Designing an antibody against an archaeal multi-ubiquitin domain-containing protein

The target is a multi-ubiquitin domain-containing protein from an uncultured archaeon: MENQNKDKDIKYTVNDKEQETDQKVMTPRAILEKAGIDPTLNYLVQIEGKKQISYKDSPDQNIEMHNNMKFISISTGPTPVS

The starting antibody Fv has heavy (HC) and light (LC) chains, each numbered sequentially: VH: QVQLQESGPGLVKPSETLSLTCTVSGGSIITKDYSWGWIRQPPGKGLEWIGSIDHSRSTNYNPSLKSRVTISVDTSKNQFSLKMNSMTAADTAVYYCARLDLLTFIGPGPIISFDIEYWGQGTLVTVSS VL: QSALTQPPSVSGAPGQRVAISCTGSSANIGAGNQVHWYQQLPRTAPKLLIYGLGLRASGVPDRFSGSQSGTSASLVITGLQPEDEADYFCQSLDSSTGAVVFGTGTKVTVL

Structure prediction before any mutation:
């Protein structure tokens, strides 16, 4: 079991669920994968108050991570039949 | 935090002008990215947007009501107002003031929208002789 | 004049899933404009539930979710509870007029 230093972990959310990372830089693809979300069927959007920053066309862009970042995932594939 | 409160008469005679005021507290009416609007709801019916005014005093009105509606601001009192001419019984409704929030979208996808997080409590206006 | 179309009513038992459709046109939802949802309890002002790309407003439980595709949107309530009995309205923007447009409203009844 690897011992983590919690004072260095960066805390953020994806779809209102808490996430933690020791990486100072992550891509949208990596953020989705760590949250258990398929990046071939979803894209990442960063939420900053009333601003919505889409990473739909930049899934491998570097994001500097810091505490209290908020993300959501949006489906890019066909909507399943209800 | 931000609160909106309608004030004005609850009874208006047919053919007369409705005049309502919305007082905003907990935030400035001239804040960029907000519009200030009026929405009405006849008893037992749905919501109808009347119009809105932004920080630069640019107005936008429901096309079906535009000929008889004026919305204005008084920045010194942190208030905005609705005047609606030629009232009829069909105009009987609860009138809400509201803040319309511009959602900014950066990147590919949908470009603009307004959501309404803050509503007044509503005031019933009855049009009756 | 033009409104987004919603079913007048839907119902479900406690714990069940209900869905409310919101049908617009190429001038509003189909133009890419985001759909927001409001809950209105009797004799109260509407309360924002879902906004933007399916974001939940503060204090809204995760059993409420929204989505949109094409000219339509949907609000889904899972784990239906008695306090969810209310009227629900969708709302978008008409790109041709700049007008805010509301849906016709849906009454949710909990059986």
């Amino acid at each position: 079991m690897e011992n983590q230093n919690k004072d260095k972990d960066i805390k953020y959310t994806v779809n209102d669920k808490e996430q933690e990372t020791d990486q100072k830089v992550m891509t949208p693809r990596a953020i989705l994968e760590k949250a258990g979300i398929d990046p071939t069927l979803n894209y990442l959007v960063q939420i900053e108050g009333k601003k919505q920053i889409s990473y739909k066309d930049s899934p491998d862009q570097n994001i500097e991570m810091h505490n209290n970042m908020k993300f959501i995932s949006i489906s890019t594939g066909p909507t399943p039949v209800s | 935090q931000v609160q909106l409160q309608e004030s004005g008469p609850g009874l208006v005679k047919p053919s007369e002008t409705l005049s309502l005021t919305c007082t905003v507290s907990g935030g400035s009416i001239i804040t960029k990215d907000y519009s200030w609007g009026w929405i009405r709801q006849p008893p037992g019916k749905g919501l109808e947007w009347i119009g809105s005014i932004d920080h630069s005093r640019s107005t936008n009105y429901n096309p079906s009501l535009k000929s008889r509606v004026t919305i204005s601001v008084d920045t010194s009192k942190n208030q905005f107002s609705l005047k609606m001419n030629s009232m009829t019984a069909a105009d009987t409704a609860v009138y809400y003031c509201a803040r319309l929030d511009l959602l900014t979208f950066i990147g590919p996808g949908p470009i603009i929208s307004f959501d309404i997080e803050y509503w007044g409590q509503g005031t019933l206006v009855t049009v009756s002789s | 004049q033009s409104a987004l179309t919603q079913p007048p009513s839907v119902s479900g038992a406690p714990g069940q899933r209900v869905a409310i459709s919101c049908t617009g046109s190429s001038a509003n939802i189909g133009a890419g404009n985001q759909v927001h949802w409001y809950q209105q309890l009797p004799r109260t002002a509407p309360k924002l539930l879902i906004y933007g790309l399916g974001l939940r407003a503060s204090g809204v439980p995760d059993r409420f979710s929204g989505s949109q595709s094409g000219t339509s949107a949907s609000l889904v309530i899972t784990g239906l509870q008695p306090e969810d009995e209310a009227d629900y309205f969708c709302q978008s923007l008409d790109s041709s007029t700049g007008a805010v447009v509301f849906g016709t409203g849906t009454k949710v009844t909990v059986l």

Every structure and effect described here comes from a computer prediction of the interface, not from measurement.

Problem: What does HC F105N, in CDR-H3, do?

Solution: It is expected to hurt. Neither this candidate nor the starting design can be placed reliably on the target, so contacts cannot explain the result.

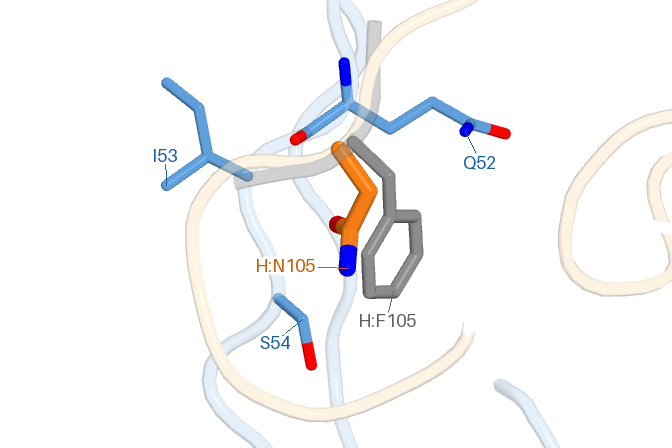
HC F105N, old side chain gray and new orange, with target Q52, I53 and S54 in blue. In every panel, a dashed line is a polar contact in that particular model; some don't hold up in repeat predictions, and the text doesn't count them.

Problem: How does HC L103I, in the same loop, fare?

Solution: It ranks higher and is carried forward. A credible complex emerges, with HC I103 against target K50 and Q52. Isoleucine branches nearer the backbone than leucine, which may favor an extended loop.

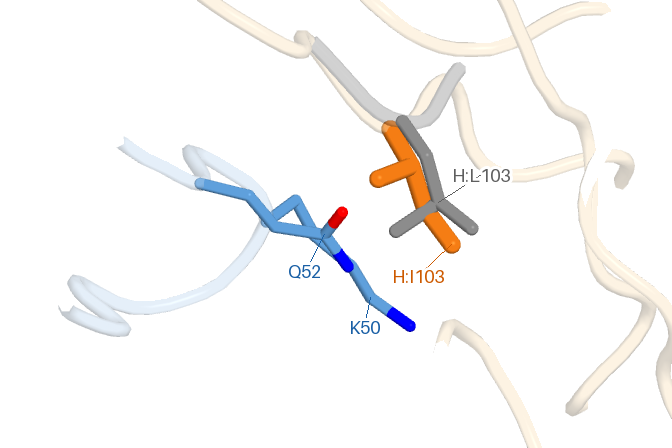
HC L103I with target K50 and Q52.

Problem: What follows from LC L53Q, in CDR-L2?

Solution: It is predicted to be very harmful. Leucine rests on target V45, I72 and I74, whereas glutamine leaves the docking uncertain. A polar amide probably suits this hydrophobic patch poorly.

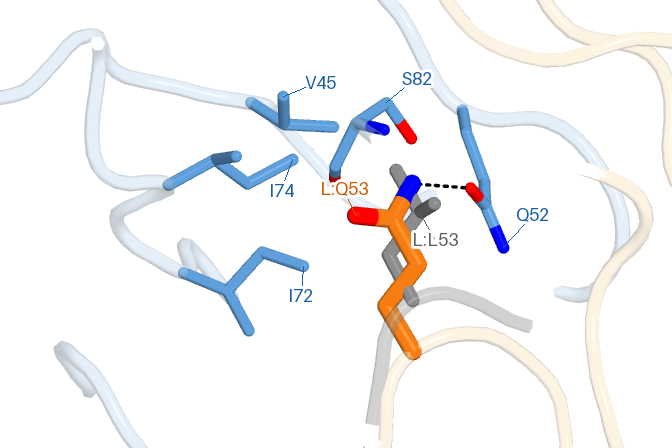
LC L53Q with target V45, Q52, I72, I74 and S82.

Problem: What about HC I103T?

Solution: The candidate ranks far lower. Isoleucine's fit against target K50 and Q52 gives way to an unreliable placement. Threonine also branches near the backbone, so nonpolar bulk seems to matter too.

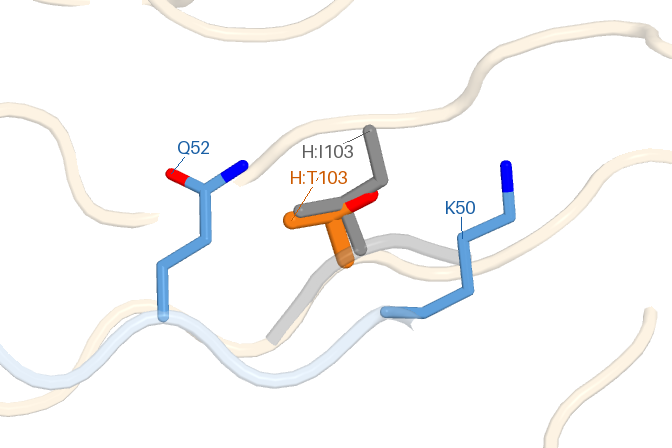
HC I103T with target K50 and Q52.

Problem: Where does HC D101I+L102F, in CDR-H3, rank?

Solution: Far below the best design so far. There, HC D101 forms a salt bridge with target K50, which HC L102 only grazes. The mutations remove a charge and add bulk, and no dependable complex results.

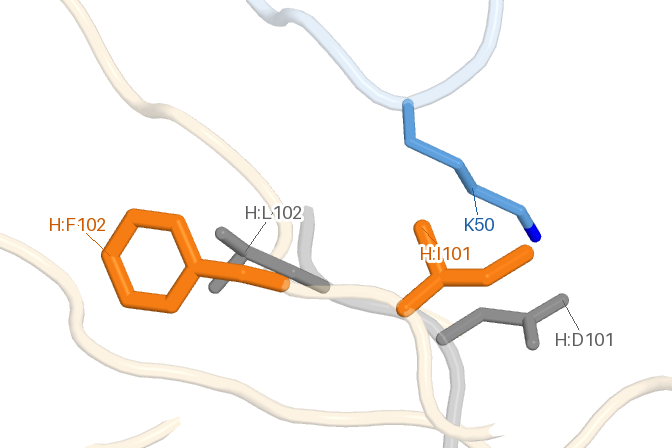
HC D101I+L102F with target K50.

Problem: And HC D101I alone?

Solution: It is expected to hurt, though less than the pair. The docking is again uncertain, plausibly because isoleucine cannot balance the charge of target K50. The comparison suggests that HC L102F adds harm in the pair.

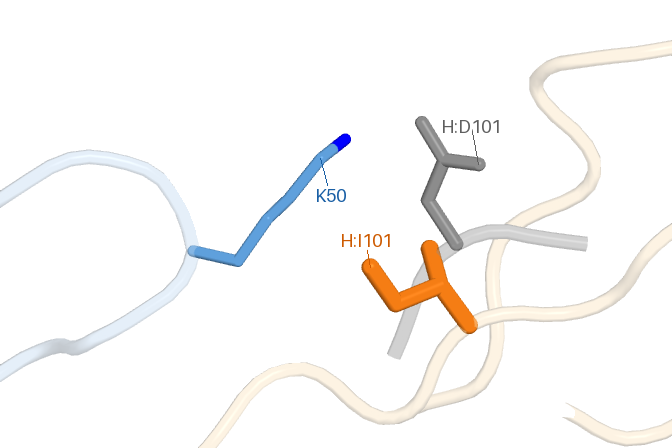
HC D101I with target K50.

Problem: What happens with HC I103T + LC G52S, spanning CDR-H3 and CDR-L2?

Solution: The pair ranks lower than the best design so far. Beforehand, HC I103 meets target K50 and Q52, and LC G52 skims target Q52; afterwards, the placement is doubtful. The drop is smaller than for HC I103T alone, for reasons the contacts do not reveal.

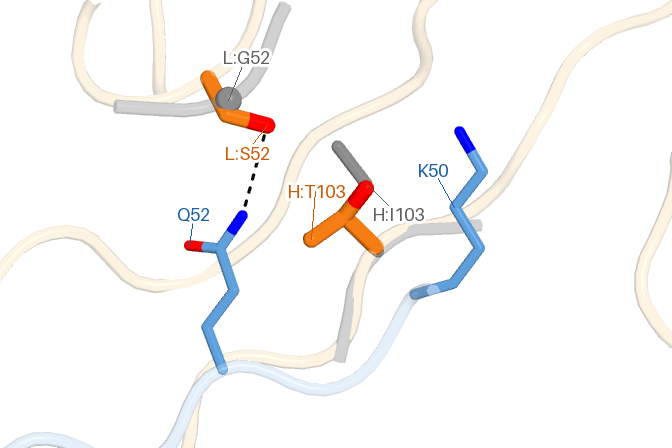
HC I103T + LC G52S with target K50 and Q52.

Problem: What is the effect of HC L102I + LC Q34N, the latter in CDR-L1?

Solution: It is predicted to destabilize the complex greatly. HC L102 brushes target K50 and LC Q34 hydrogen-bonds to target Q52, but the candidate has no trustworthy arrangement. Asparagine may be too short for that bond, although neither mutation is tested alone.

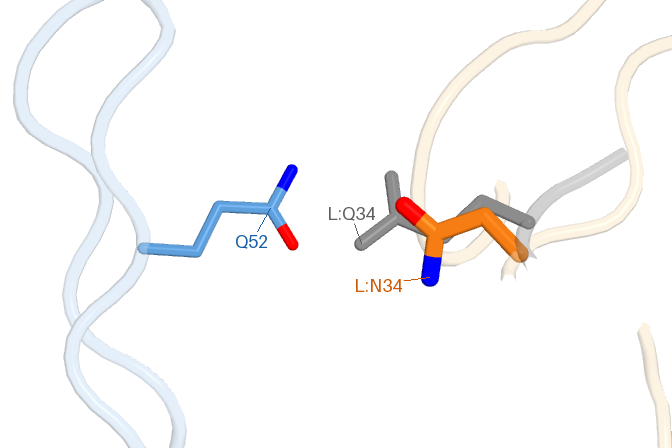
LC Q34N with target Q52.

Problem: How does LC L53V compare?

Solution: It ranks far lower, and the docking becomes uncertain. Valine is hydrophobic but shorter than leucine, so covering target V45, I72 and I74 probably takes reach as well.

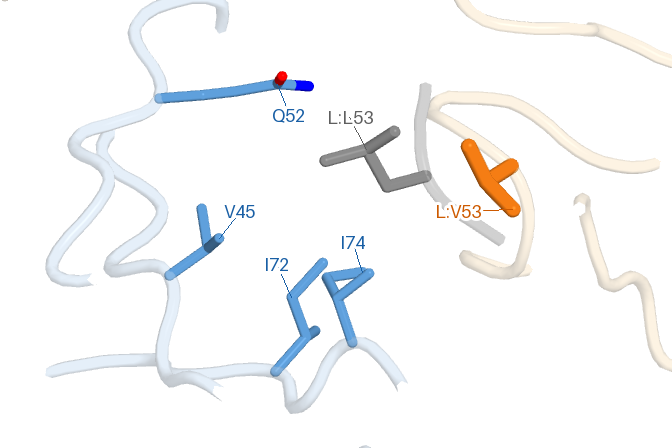
LC L53V laid onto the earlier design's pose, with target V45, Q52, I72 and I74.

Problem: What does HC F105Y do?

Solution: It is predicted to stabilize the complex and is kept. Tyrosine preserves phenylalanine's contacts with target Q52 and S54 and adds a hydrogen bond to S54. Given the asparagine result, a polar group seems useful when the ring stays. Elsewhere, LC R17 gains a hydrogen bond to the backbone of target S82.

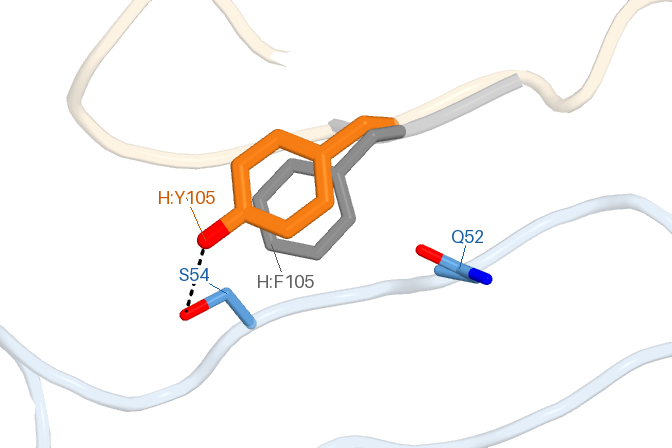
HC F105Y with target Q52 and S54.

Problem: How does HC I106T + LC L53Q, in CDR-H3 and CDR-L2, fare?

Solution: It is expected to hurt badly. HC T106 keeps the backbone hydrogen bonds to target Q52 and S54 but loses isoleucine's packing against target K51 and I53. LC Q53 hydrogen-bonds to target Q52 and still meets I74, yet leaves V45. Either loss of nonpolar contact could contribute.

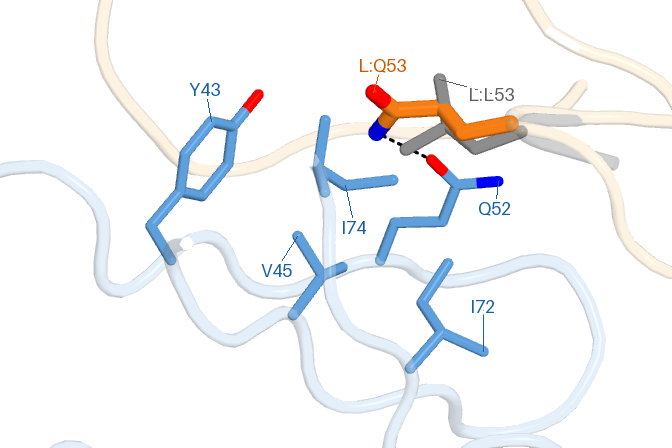
LC L53Q with target Y43, V45, Q52, I72 and I74.

Problem: What about HC P110I, further along CDR-H3?

Solution: It is predicted to be helpful and joins the best design so far. Neither residue touches the target consistently, and HC P108 loses its packing against target D57, so contacts do not explain the gain. Replacing proline may let the loop relax.

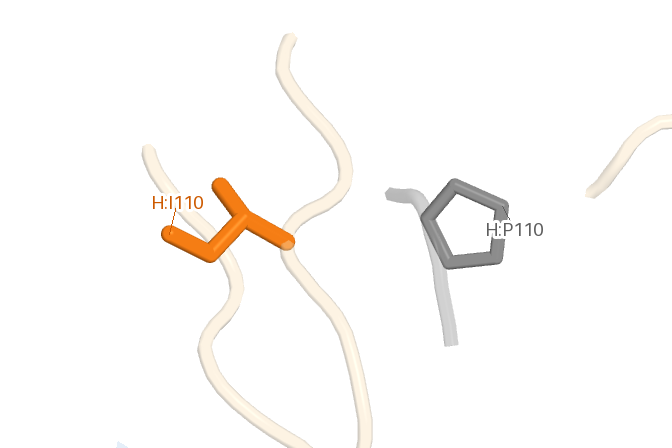
HC P110I, with the old binder laid onto the new pose and no target residue close enough to draw.

Problem: Where does LC L53N rank?

Solution: Lower. Leucine covers target V45, Q52, I72 and I74, while asparagine only touches I74 and hydrogen-bonds to Q52. HC Y105 picks up target V45, but the new contacts apparently cannot replace leucine's coverage.

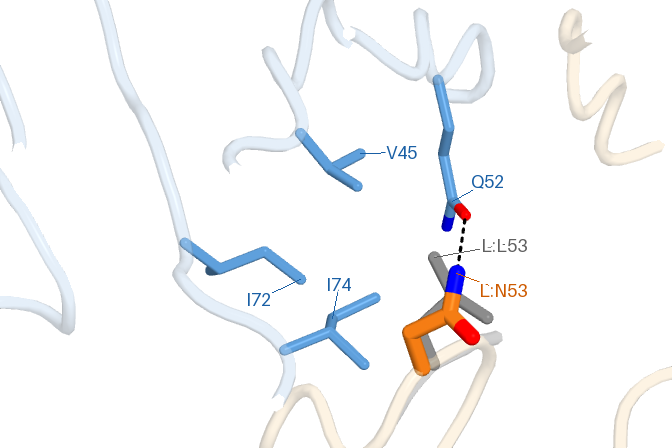
LC L53N with target V45, Q52, I72 and I74.

Problem: What comes of HC I103T+E117D, both in CDR-H3?

Solution: The pair is predicted to be harmful. HC T103 keeps target Q52 but lets go of K50, and HC D117 lacks glutamate's faint contact with that lysine. HC D115 also loses its salt bridge to target K50, and LC L55 leaves target I47, while LC S67 gains target T79. A looser hold on the lysine is a plausible cause.

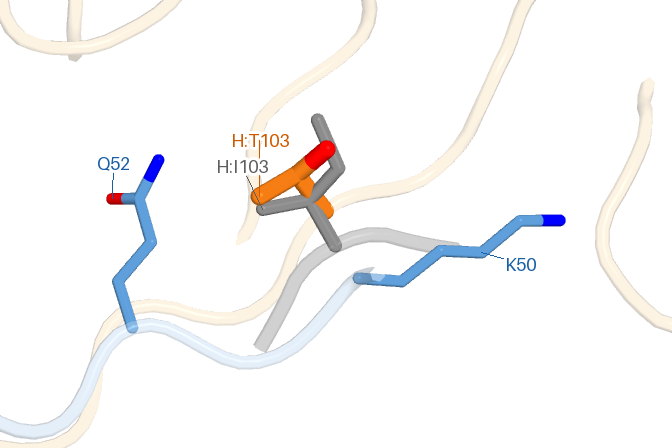
HC I103T with target K50 and Q52.

Problem: What happens with HC P108V + LC G52F?

Solution: The candidate ranks far lower. HC V108, like proline, only grazes target D57. LC F52 reaches well beyond glycine to cover target V45, Q52 and I72, exactly the contacts that LC L53 now loses. The ring seems to displace the leucine, though the mutations are not separated.

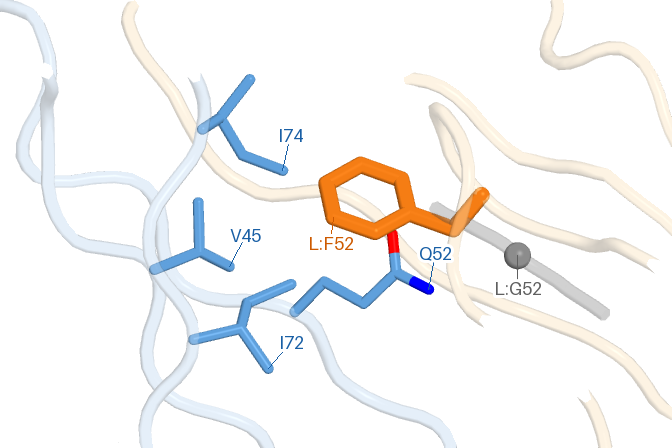
LC G52F with target V45, Q52, I72 and I74.

Problem: And LC L53R?

Solution: It is predicted to destabilize the complex severely. Arginine retains target I74 but gives up V45, Q52 and I72, presumably because its charged tip is ill suited to a largely hydrophobic surface.

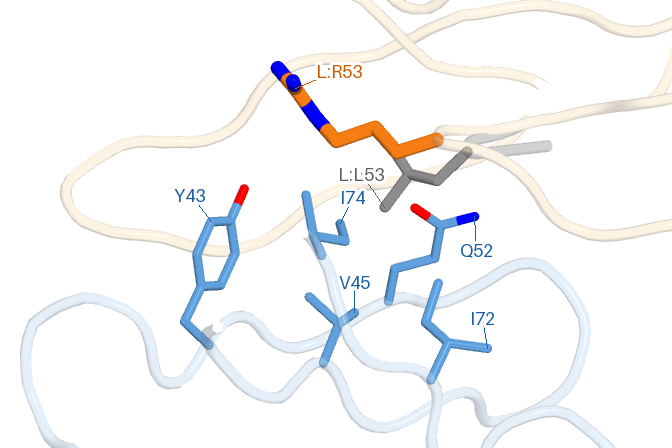
LC L53R with target Y43, V45, Q52, I72 and I74.

Problem: How does HC S35Y+P108R, in CDR-H1 and CDR-H3, compare?

Solution: It ranks higher, and both mutations are kept. HC R108 turns proline's glancing contact with target D57 into a salt bridge, while HC position 35 has no lasting target contact before or after. The charge pair is a likely contributor, but no candidate isolates it.

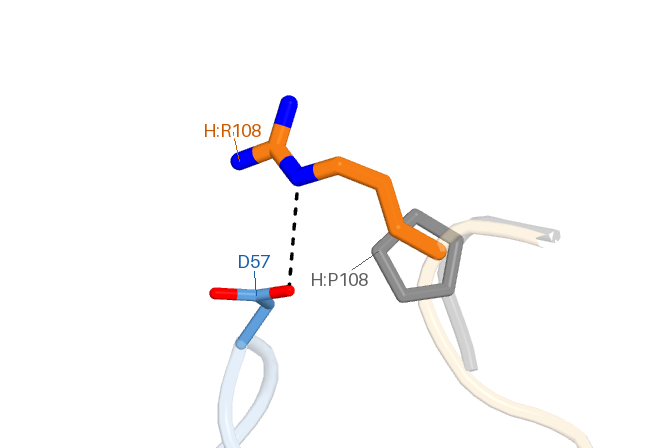
HC P108R with target D57.

The best design overall carries HC S35Y+L103I+F105Y+P108R+P110I with an unchanged LC, and ranks far above the start, with a confidently predicted interface: VH: QVQLQESGPGLVKPSETLSLTCTVSGGSIITKDYYWGWIRQPPGKGLEWIGSIDHSRSTNYNPSLKSRVTISVDTSKNQFSLKMNSMTAADTAVYYCARLDLITYIGRGIIISFDIEYWGQGTLVTVSS VL: QSALTQPPSVSGAPGQRVAISCTGSSANIGAGNQVHWYQQLPRTAPKLLIYGLGLRASGVPDRFSGSQSGTSASLVITGLQPEDEADYFCQSLDSSTGAVVFGTGTKVTVL

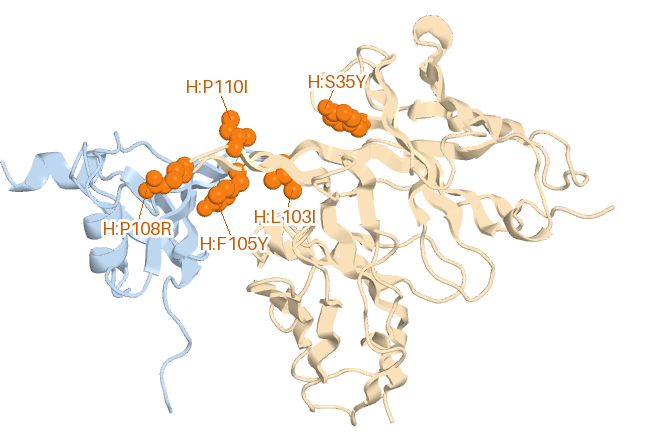
The final complex, target pale blue and binder pale orange, with side chains that differ from the start as orange spheres.

What, then, does this target want? The predictions favor a CDR-H3 lying along the target from K50 to S54, held by backbone hydrogen bonds from HC T104 and I106. They prefer isoleucine to leucine or threonine at HC 103, and an aromatic ring with a hydroxyl at HC 105. Isoleucine also beats proline at HC 110, despite making no steady contact.

Around that stretch, the favored design matches charges: HC D101 and D115 with target K50, HC R108 with target D57, and LC R56 with target D16. LC Q34 offers an amide to target Q52. LC L53 and L55 cover the hydrophobic patch of target V45, I47, I72 and I74, and leucine outranks every replacement tried at LC 53.

The predictions argue against shorter, polar or charged residues at LC 53 and against removing the acid at HC 101. Paired mutations suggest, less firmly, avoiding bulk at LC 52 or HC 102, a shorter amide at LC 34, and a polar side chain at HC 106.